The target is a chromo domain-containing protein from Planctomycetaceae.

Target sequence: MENELAMPAKRKKLASGAKVRLKAGSTIPEVPPVNADQWTGVVIEAKGRGDALQYIVEWDEETEQRMPADFIKACEETGLFYKMACLPHQDVEACE

Starting minibinder sequence: QLAGYSPEERRRLYRAVEFFAQYLLRHKDEIGEEDAIEEFSEFLEGDRIRGALPASTIEALRQAMIRNGPTEEARAEIRAILEAAQQ

Computed backbone of the complex, before any changes:
């Protein structure tokens, strides 16, 4: 186990309030795979560090309008709020 | 906005706290009970969370997860604490 990668752990951590876009090919981990390309939202908070850095993101209204009904139903059936997601930092990028 | 959060922003932050409790419950087998408790406590240390909720509310939320771990009981207690804080 090398600790060298852990020393420069914090990489381009996005600030709360930052606008973000889900990168192509990424999925929403908690529900069946859905095409989430171009989903956009806002970082509410960040958690973790280094390779474990994740963001709580709230999807914007445009993205909500594109969500498949089956995705929303799956979230609600499992008690998970469909307008938010916890996403690895490598799956999102800052956008305007 | 300055440190003052609009009612809508405050509601959003409260929902995010409940969402994270739901997330930890959903992934408890992968994360582990002790790590989930630690992650929830760390999440509550976020600047926006600390600015949006009273310190006593934050402590109550932390204790609910410590007492119950990432369980439905914790989620329900956390929701109740957040609902009371919105009065």
């Amino acid at each position: 186990m090398e600790n060298e990668l852990a020393m420069p752990a914090k990489r381009k951590k996005l600030a709360s309030g930052a606008k973000v876009r889900l990168k192509a090919g990424s999925t929403i981990p908690e529900v069946p795979p859905v095409n989430a390309d171009q989903w956009t939202g806002v970082v509410i908070e960040a958690k973790g560090r280094g390779d474990a850095l994740q963001y709580i993101v709230e999807w914007d209204e445009e993205t909500e309008q594109r969500m498949p009904a089956d995705f929303i139903k799956a979230c609600e059936e499992t008690g998970l709020f469909y307008k938010m997601a916890c996403l690895p930092h490598q799956d999102v990028e800052a956008c305007e | 906005q300055l440190a003052g959060y609009s009612p809508e922003e405050r509601r959003r932050l409260y929902r995010a706290v409940e969402f994270f409790a739901q997330y930890l419950l959903r992934h408890k087998d992968e994360i582990g009970e002790e790590d989930a408790i630690e992650e929830f406590s760390e999440f509550l240390e976020g600047d926006r969370i600390r600015g949006a909720l009273p310190a006593s509310t934050i402590e109550a939320l932390r204790q609910a997860m410590i007492r119950n771990g990432p369980t439905e009981e914790a989620r329900a207690e956390i929701r109740a604490i957040l609902e009371a804080a919105q009065q």

All structures and binding outcomes here are predictions from a modeled interface, not measurements.

## Variant 1: Gln22Phe, Glu39Val

There was reason to expect that Gln22Phe with Glu39Val weakened binding relative to the starting design. The binder's Gln22, on helix 1, had hydrogen-bonded to the backbone of target loop residues Gly79 and Phe81, whereas phenylalanine only rested against Gly79. On helix 2, valine gave up the salt bridge to target Lys47. Either loss of polar contact could have mattered.

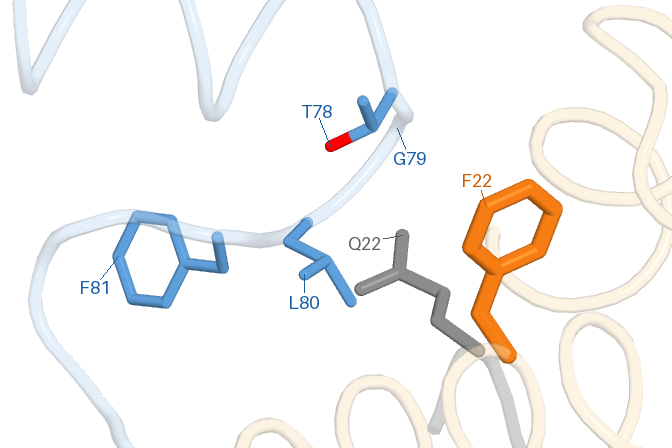
Gln22Phe beside target Thr78 to Phe81, with the old side chain gray, the new one orange and target residues blue. Only one of the repeated predictions is pictured each time, with dashes for its possible hydrogen bonds; the description keeps to bonds found in a majority of the models.

## Variant 2: Arg15Tyr, Gln22Glu

With Arg15Tyr and Gln22Glu applied to helix 1, predicted binding was reduced. The binder's Arg15 had lain against target Phe81 and Met84, but the stiffer tyrosine kept only Met84. Glutamate, lacking glutamine's amide donor, made no hydrogen bond to the target loop here and only grazed it.

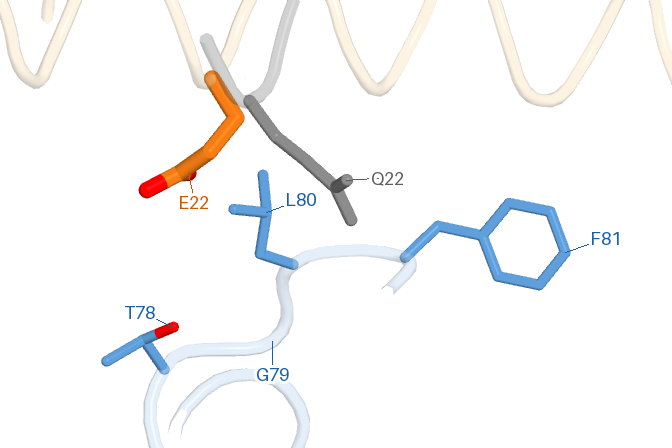
Gln22Glu near target Thr78 to Phe81.

## Variant 3: Phe19Trp, Gln22His

The Phe19Trp and Gln22His variant was expected to bind less tightly than the starting design. Tryptophan kept the helix 1 contacts with target Ile56, Met84, Ala85 and Cys86 and added Phe81, while histidine retained the hydrogen bond to Gly79 but not Phe81. The binder's Arg15 lost target Met84, perhaps because the larger ring disturbed neighboring packing.

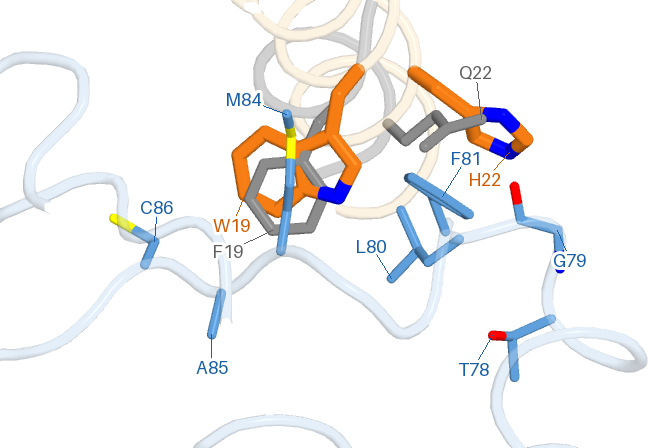
Phe19Trp and Gln22His with target Thr78 to Phe81 and Met84 to Cys86.

## Variant 4: Leu13Tyr, Arg48Leu

Assessed against the target, the Leu13Tyr and Arg48Leu variant was predicted to bind less strongly than the starting design. Tyrosine on helix 1 made fuller contact with target Ile44, and leucine on helix 3 still touched target Ser16. Elsewhere, binder Arg15 lost target Met84 and binder Gln22 its bond to target Phe81, which may have outweighed the added packing.

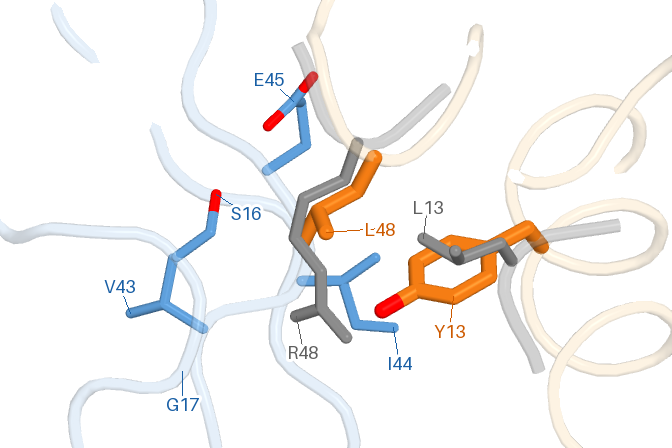
Arg48Leu and Leu13Tyr around target Ser16 and Ile44.

## Variant 5: Glu39Gln, Phe43Ile

For the binder carrying Glu39Gln and Phe43Ile, the modeled association was strongly favored over the start, making it the best design so far. Both sit on helix 2. Glutamine replaced the salt bridge to target Lys47 with a hydrogen bond, while isoleucine kept target Glu45 and Ile56 and also reached Lys47.

Nearby, binder Glu42 gained packing against target Lys47 and a hydrogen bond to the Gly48 backbone, and the backbone of binder Asp47 bonded to target Glu45. The smaller, branched side chain may have let the binder settle against this strand, though neither substitution was tested alone.

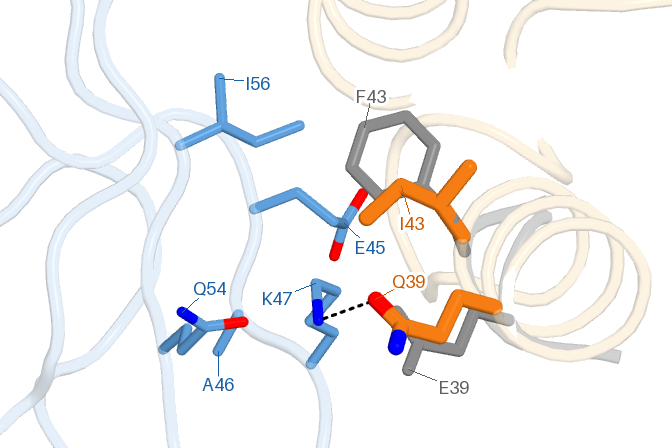
Phe43Ile and Glu39Gln with target Glu45, Lys47 and Ile56.

## Variant 6: Gly46Arg, Arg48His

In the Gly46Arg and Arg48His variant, the binder's predicted hold was far weaker than in the best design so far. Binder Gly46 had sat in a loop grazing target Glu45, and binder Arg48 had contacted target Ser16 and Glu45. The variant could not be placed reliably, so contacts cannot explain the result.

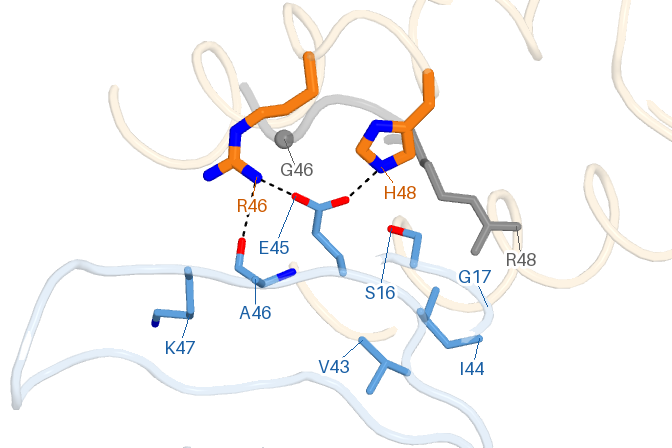
Arg48His and Gly46Arg near target Ser16 and Val43 to Lys47.

## Variant 7: Gln22Tyr, Ile43Phe

There was reason to expect much weaker binding from Gln22Tyr with the reversion Ile43Phe. Tyrosine lost the backbone hydrogen bonds to the target loop. Phenylalanine touched the same residues as isoleucine, yet binder Glu42 lost target Lys47 and Gly48, and the backbone of binder Ile49 lost its bond to target Glu45. This fitted the idea that a ring at position 43 hinders its neighbors.

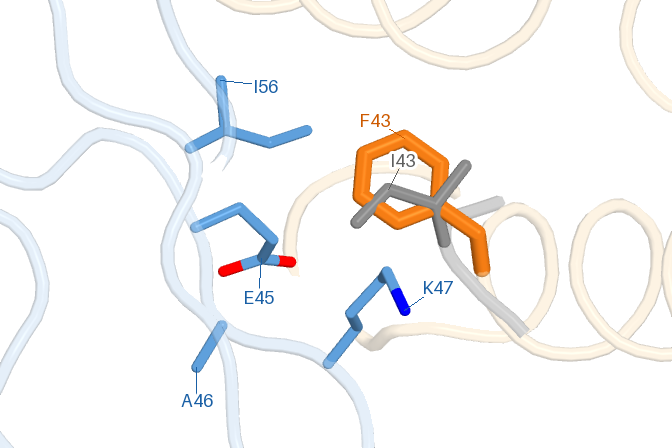
Ile43Phe against target Glu45, Lys47 and Ile56.

## Variant 8: Gln22Glu, Gln39Glu

With Gln22Glu and Gln39Glu applied, predicted binding was enhanced, and both were carried forward. Binder Glu39 regained the salt bridge to target Lys47 and now packed against it too, while binder Glu22 kept only a hydrogen bond to the target's Phe81 backbone. Gln22Glu had also appeared in the less favored second variant, so its partner substitution or its surroundings probably made the difference.

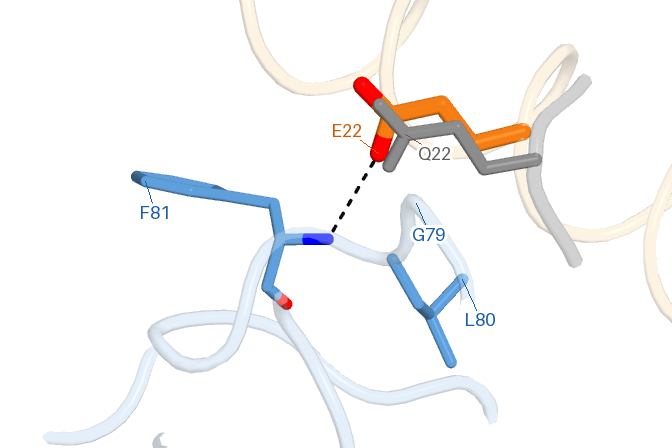
Gln22Glu beside target Gly79, Leu80 and Phe81.

## Variant 9: Phe19Trp, Arg48Gly

The Phe19Trp and Arg48Gly variant was expected to bind far less tightly than the best design so far. Tryptophan added packing and a backbone hydrogen bond at target Phe81, but binder Arg15 and Glu22 both lost that residue. Glycine kept the backbone bond to target Glu45 while giving up Ser16. The indole may have displaced its neighbors, and glycine may have loosened helix 3.

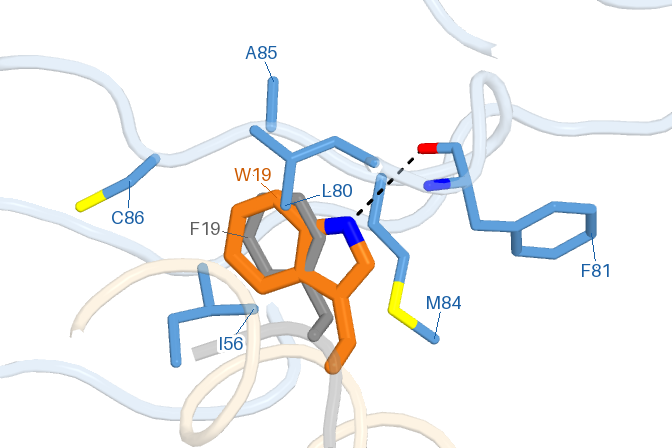
Phe19Trp among target Ile56, Phe81 and Met84 to Cys86.

## Variant 10: Phe20Met, Tyr23Trp

The Phe20Met and Tyr23Trp variant was computed to bind about as strongly as the best design so far, and was not kept. Methionine preserved the packing on target Lys47 and Ile56, suggesting that this helix 1 position need not be aromatic. Tryptophan stayed on target Cys86, added Lys47 and exchanged packing on Glu30 for a hydrogen bond.

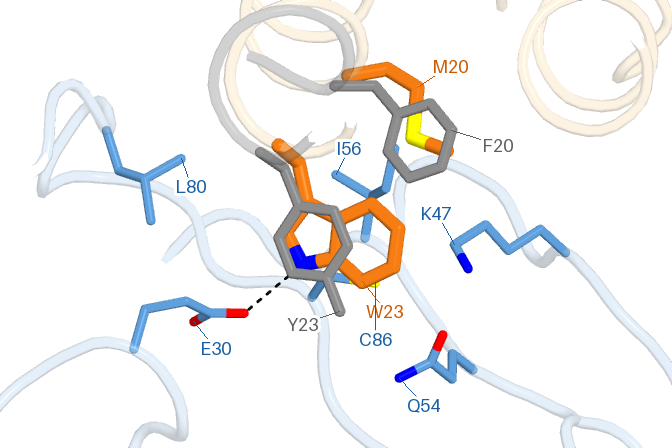
Tyr23Trp and Phe20Met with target Glu30, Lys47, Ile56 and Cys86.

## Variant 11: Glu22Asp, Glu39Gln

For the binder carrying Glu22Asp and Glu39Gln, the predicted association was favored over the best design so far, and both were kept. The shorter aspartate lost the bond to target Phe81 and only brushed Gly79, while glutamine hydrogen-bonded to and packed against target Lys47. On helix 3, binder Arg48 gained target Gly17 and Ile44, and binder Ile49 also reached Ile44.

This design differed from the fifth variant only at position 22, so aspartate appeared preferable to glutamine there despite making less contact. Releasing the target loop may have let helix 3 sit closer.

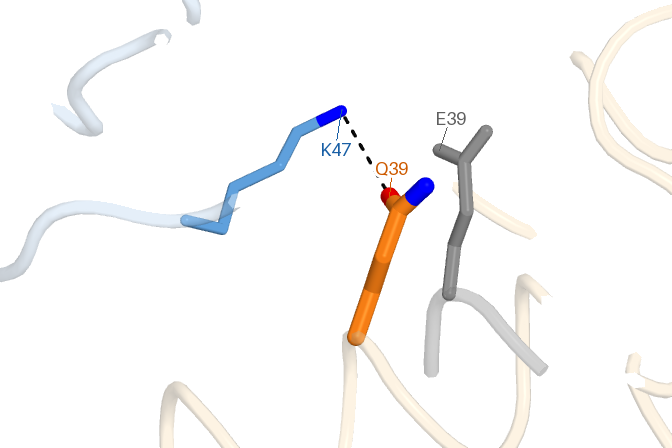
Glu39Gln beside target Lys47.

## Variant 12: Arg15Leu, Asp22His

In the Arg15Leu and Asp22His variant, the binder's modeled hold was far weaker. Leucine kept target Phe81 but lost Met84, which the longer arginine had also reached. Histidine bonded to the backbone of target Thr78 and lay against Gly79 and Leu80, so extra contact with this loop was no guarantee of improvement.

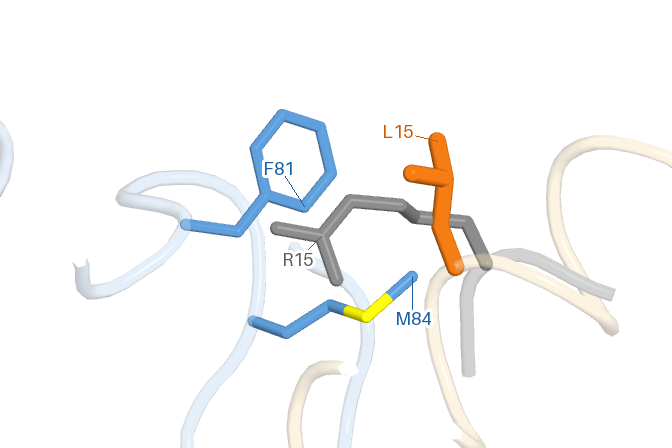
Arg15Leu with target Phe81 and Met84.

## Variant 13: Phe19Leu, Gln39Glu

There was reason to expect that Phe19Leu with Gln39Glu greatly weakened binding. No trustworthy bound arrangement emerged, leaving the new contacts unknown. Glutamate at binder position 39 had been tolerated earlier, so suspicion fell on leucine, which may be too small to replace the ring over target Ile56, Phe81, Met84 and Ala85.

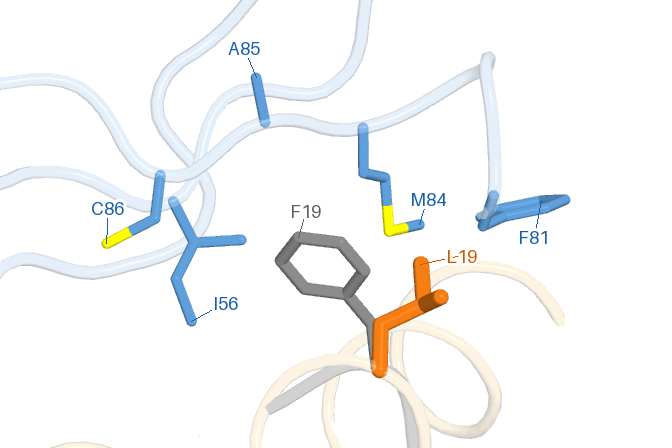
Phe19Leu, laid onto the earlier design's pose, with target Ile56, Phe81 and Met84 to Cys86.

## Variant 14: Gln39Arg, Ile43Leu

With Gln39Arg and Ile43Leu applied, predicted binding was sharply reduced. Arginine put a positive charge beside target Lys47, probably turning a hydrogen bond into repulsion. Leucine, branched differently from isoleucine, kept target Lys47 and Ile56 but lost Glu45. The backbone of binder Asp47 also lost its bond to that glutamate.

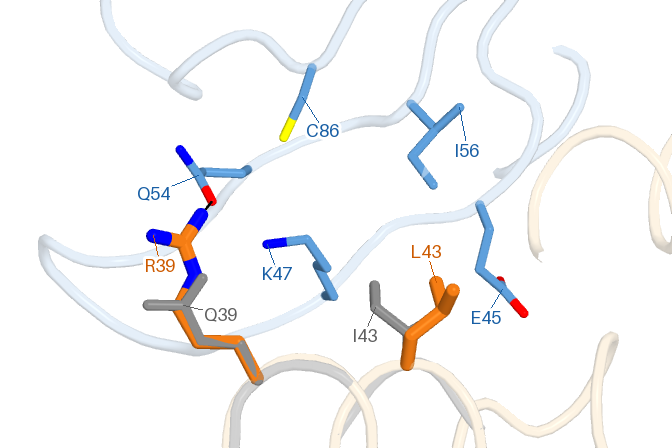
Ile43Leu and Gln39Arg, with the old binder laid onto the new pose, near target Glu45, Lys47 and Ile56.

## Variant 15: Glu42Gln, Arg48Lys

The Glu42Gln and Arg48Lys variant was expected to bind less tightly than the best design so far. Glutamine preserved the helix 2 contacts with target Lys47 and Gly48. Lysine kept the charge but lost packing on target Gly17 and Ile44 and a hydrogen bond to the Val43 backbone, suggesting that arginine's broad guanidinium group mattered. A new salt bridge from binder Glu38 to target Arg49 did not compensate.

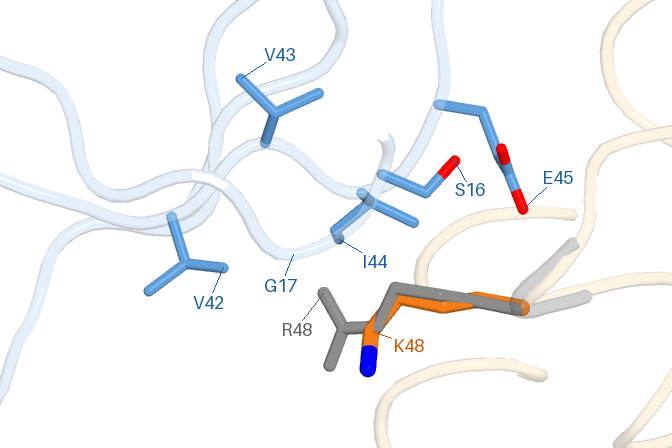
Arg48Lys near target Ser16, Gly17, Val43 and Ile44.

## Variant 16: Ala16Ser, Glu42Gln

When assessed, the Ala16Ser and Glu42Gln variant was predicted to bind far less strongly. On helix 1, binder Ala16 had nestled against target Ile44 and Met84. Serine lost Ile44, its hydroxyl probably ill suited to that nonpolar patch. Binder residues 39, 42 and 43 also stopped packing against target Lys47, so the cost could not be assigned to serine alone.

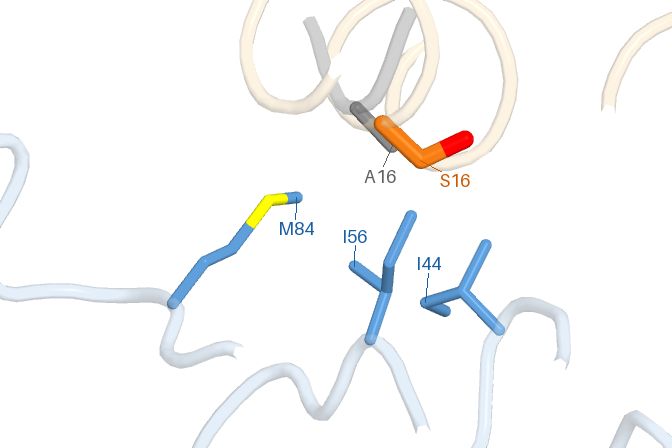
Ala16Ser among target Ile44, Ile56 and Met84.

## Variant 17: Leu13Met, Arg48Ala

For the binder carrying Leu13Met and Arg48Ala, the modeled association was disfavored relative to the best design so far. Methionine touched target Ile44 as leucine had. Alanine kept the backbone bond to target Glu45 but shed the contacts with Ser16, Gly17, Val43 and Ile44, making the truncation the likelier cause.

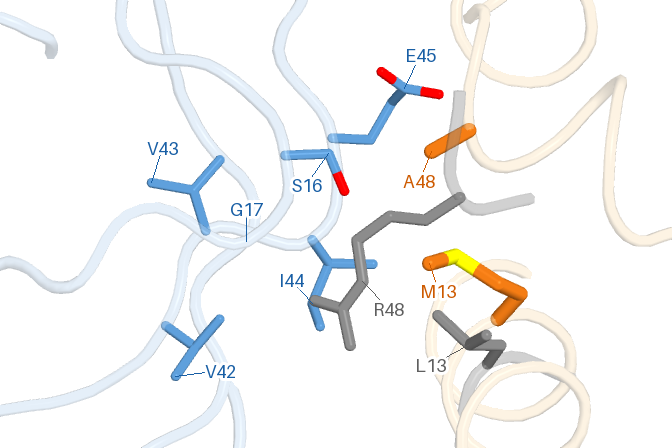
Arg48Ala and Leu13Met with target Ser16, Gly17 and Val42 to Glu45.

## The overall best design

The eleventh variant was the best overall, carrying Gln22Asp, Glu39Gln and Phe43Ile relative to the start. It was predicted to bind far better than the starting design, with a confidently modeled interface.

Final sequence: QLAGYSPEERRRLYRAVEFFADYLLRHKDEIGEEDAIEQFSEILEGDRIRGALPASTIEALRQAMIRNGPTEEARAEIRAILEAAQQ

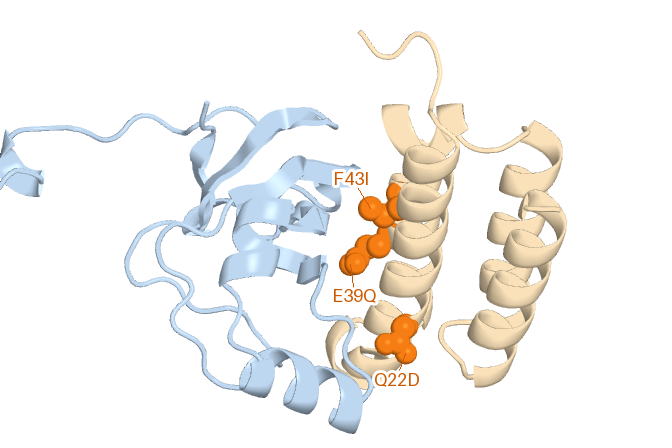
The final complex, with the target pale blue, the binder pale orange and side chains that differ from the start as orange spheres.

## What the target wants from a binder

The predictions favored a closely fitted helix 1 over the target's nonpolar Ile44, Ile56, Phe81 and Met84, with a small Ala16, an aromatic Phe19 and a long Arg15. Methionine at binder position 20 and tryptophan at 23 were tolerated together. At 22, a short aspartate served well without bonding to the target loop.

Along the target strand from Val43 to Lys47, they favored the binder's compact, branched Ile43, with glutamine or glutamate at 39 to partner target Lys47. Binder Glu42 and Arg48 supplied packing and hydrogen bonds to the target backbone, while the helix 3 backbone engaged target Glu45.

The predictions argued against a positive charge at binder position 39, rings at 22, phenylalanine or leucine at 43, serine at 16, resizing Phe19, and replacing Arg15 or Arg48. Because the substitutions came in pairs, these individual preferences remain inferences.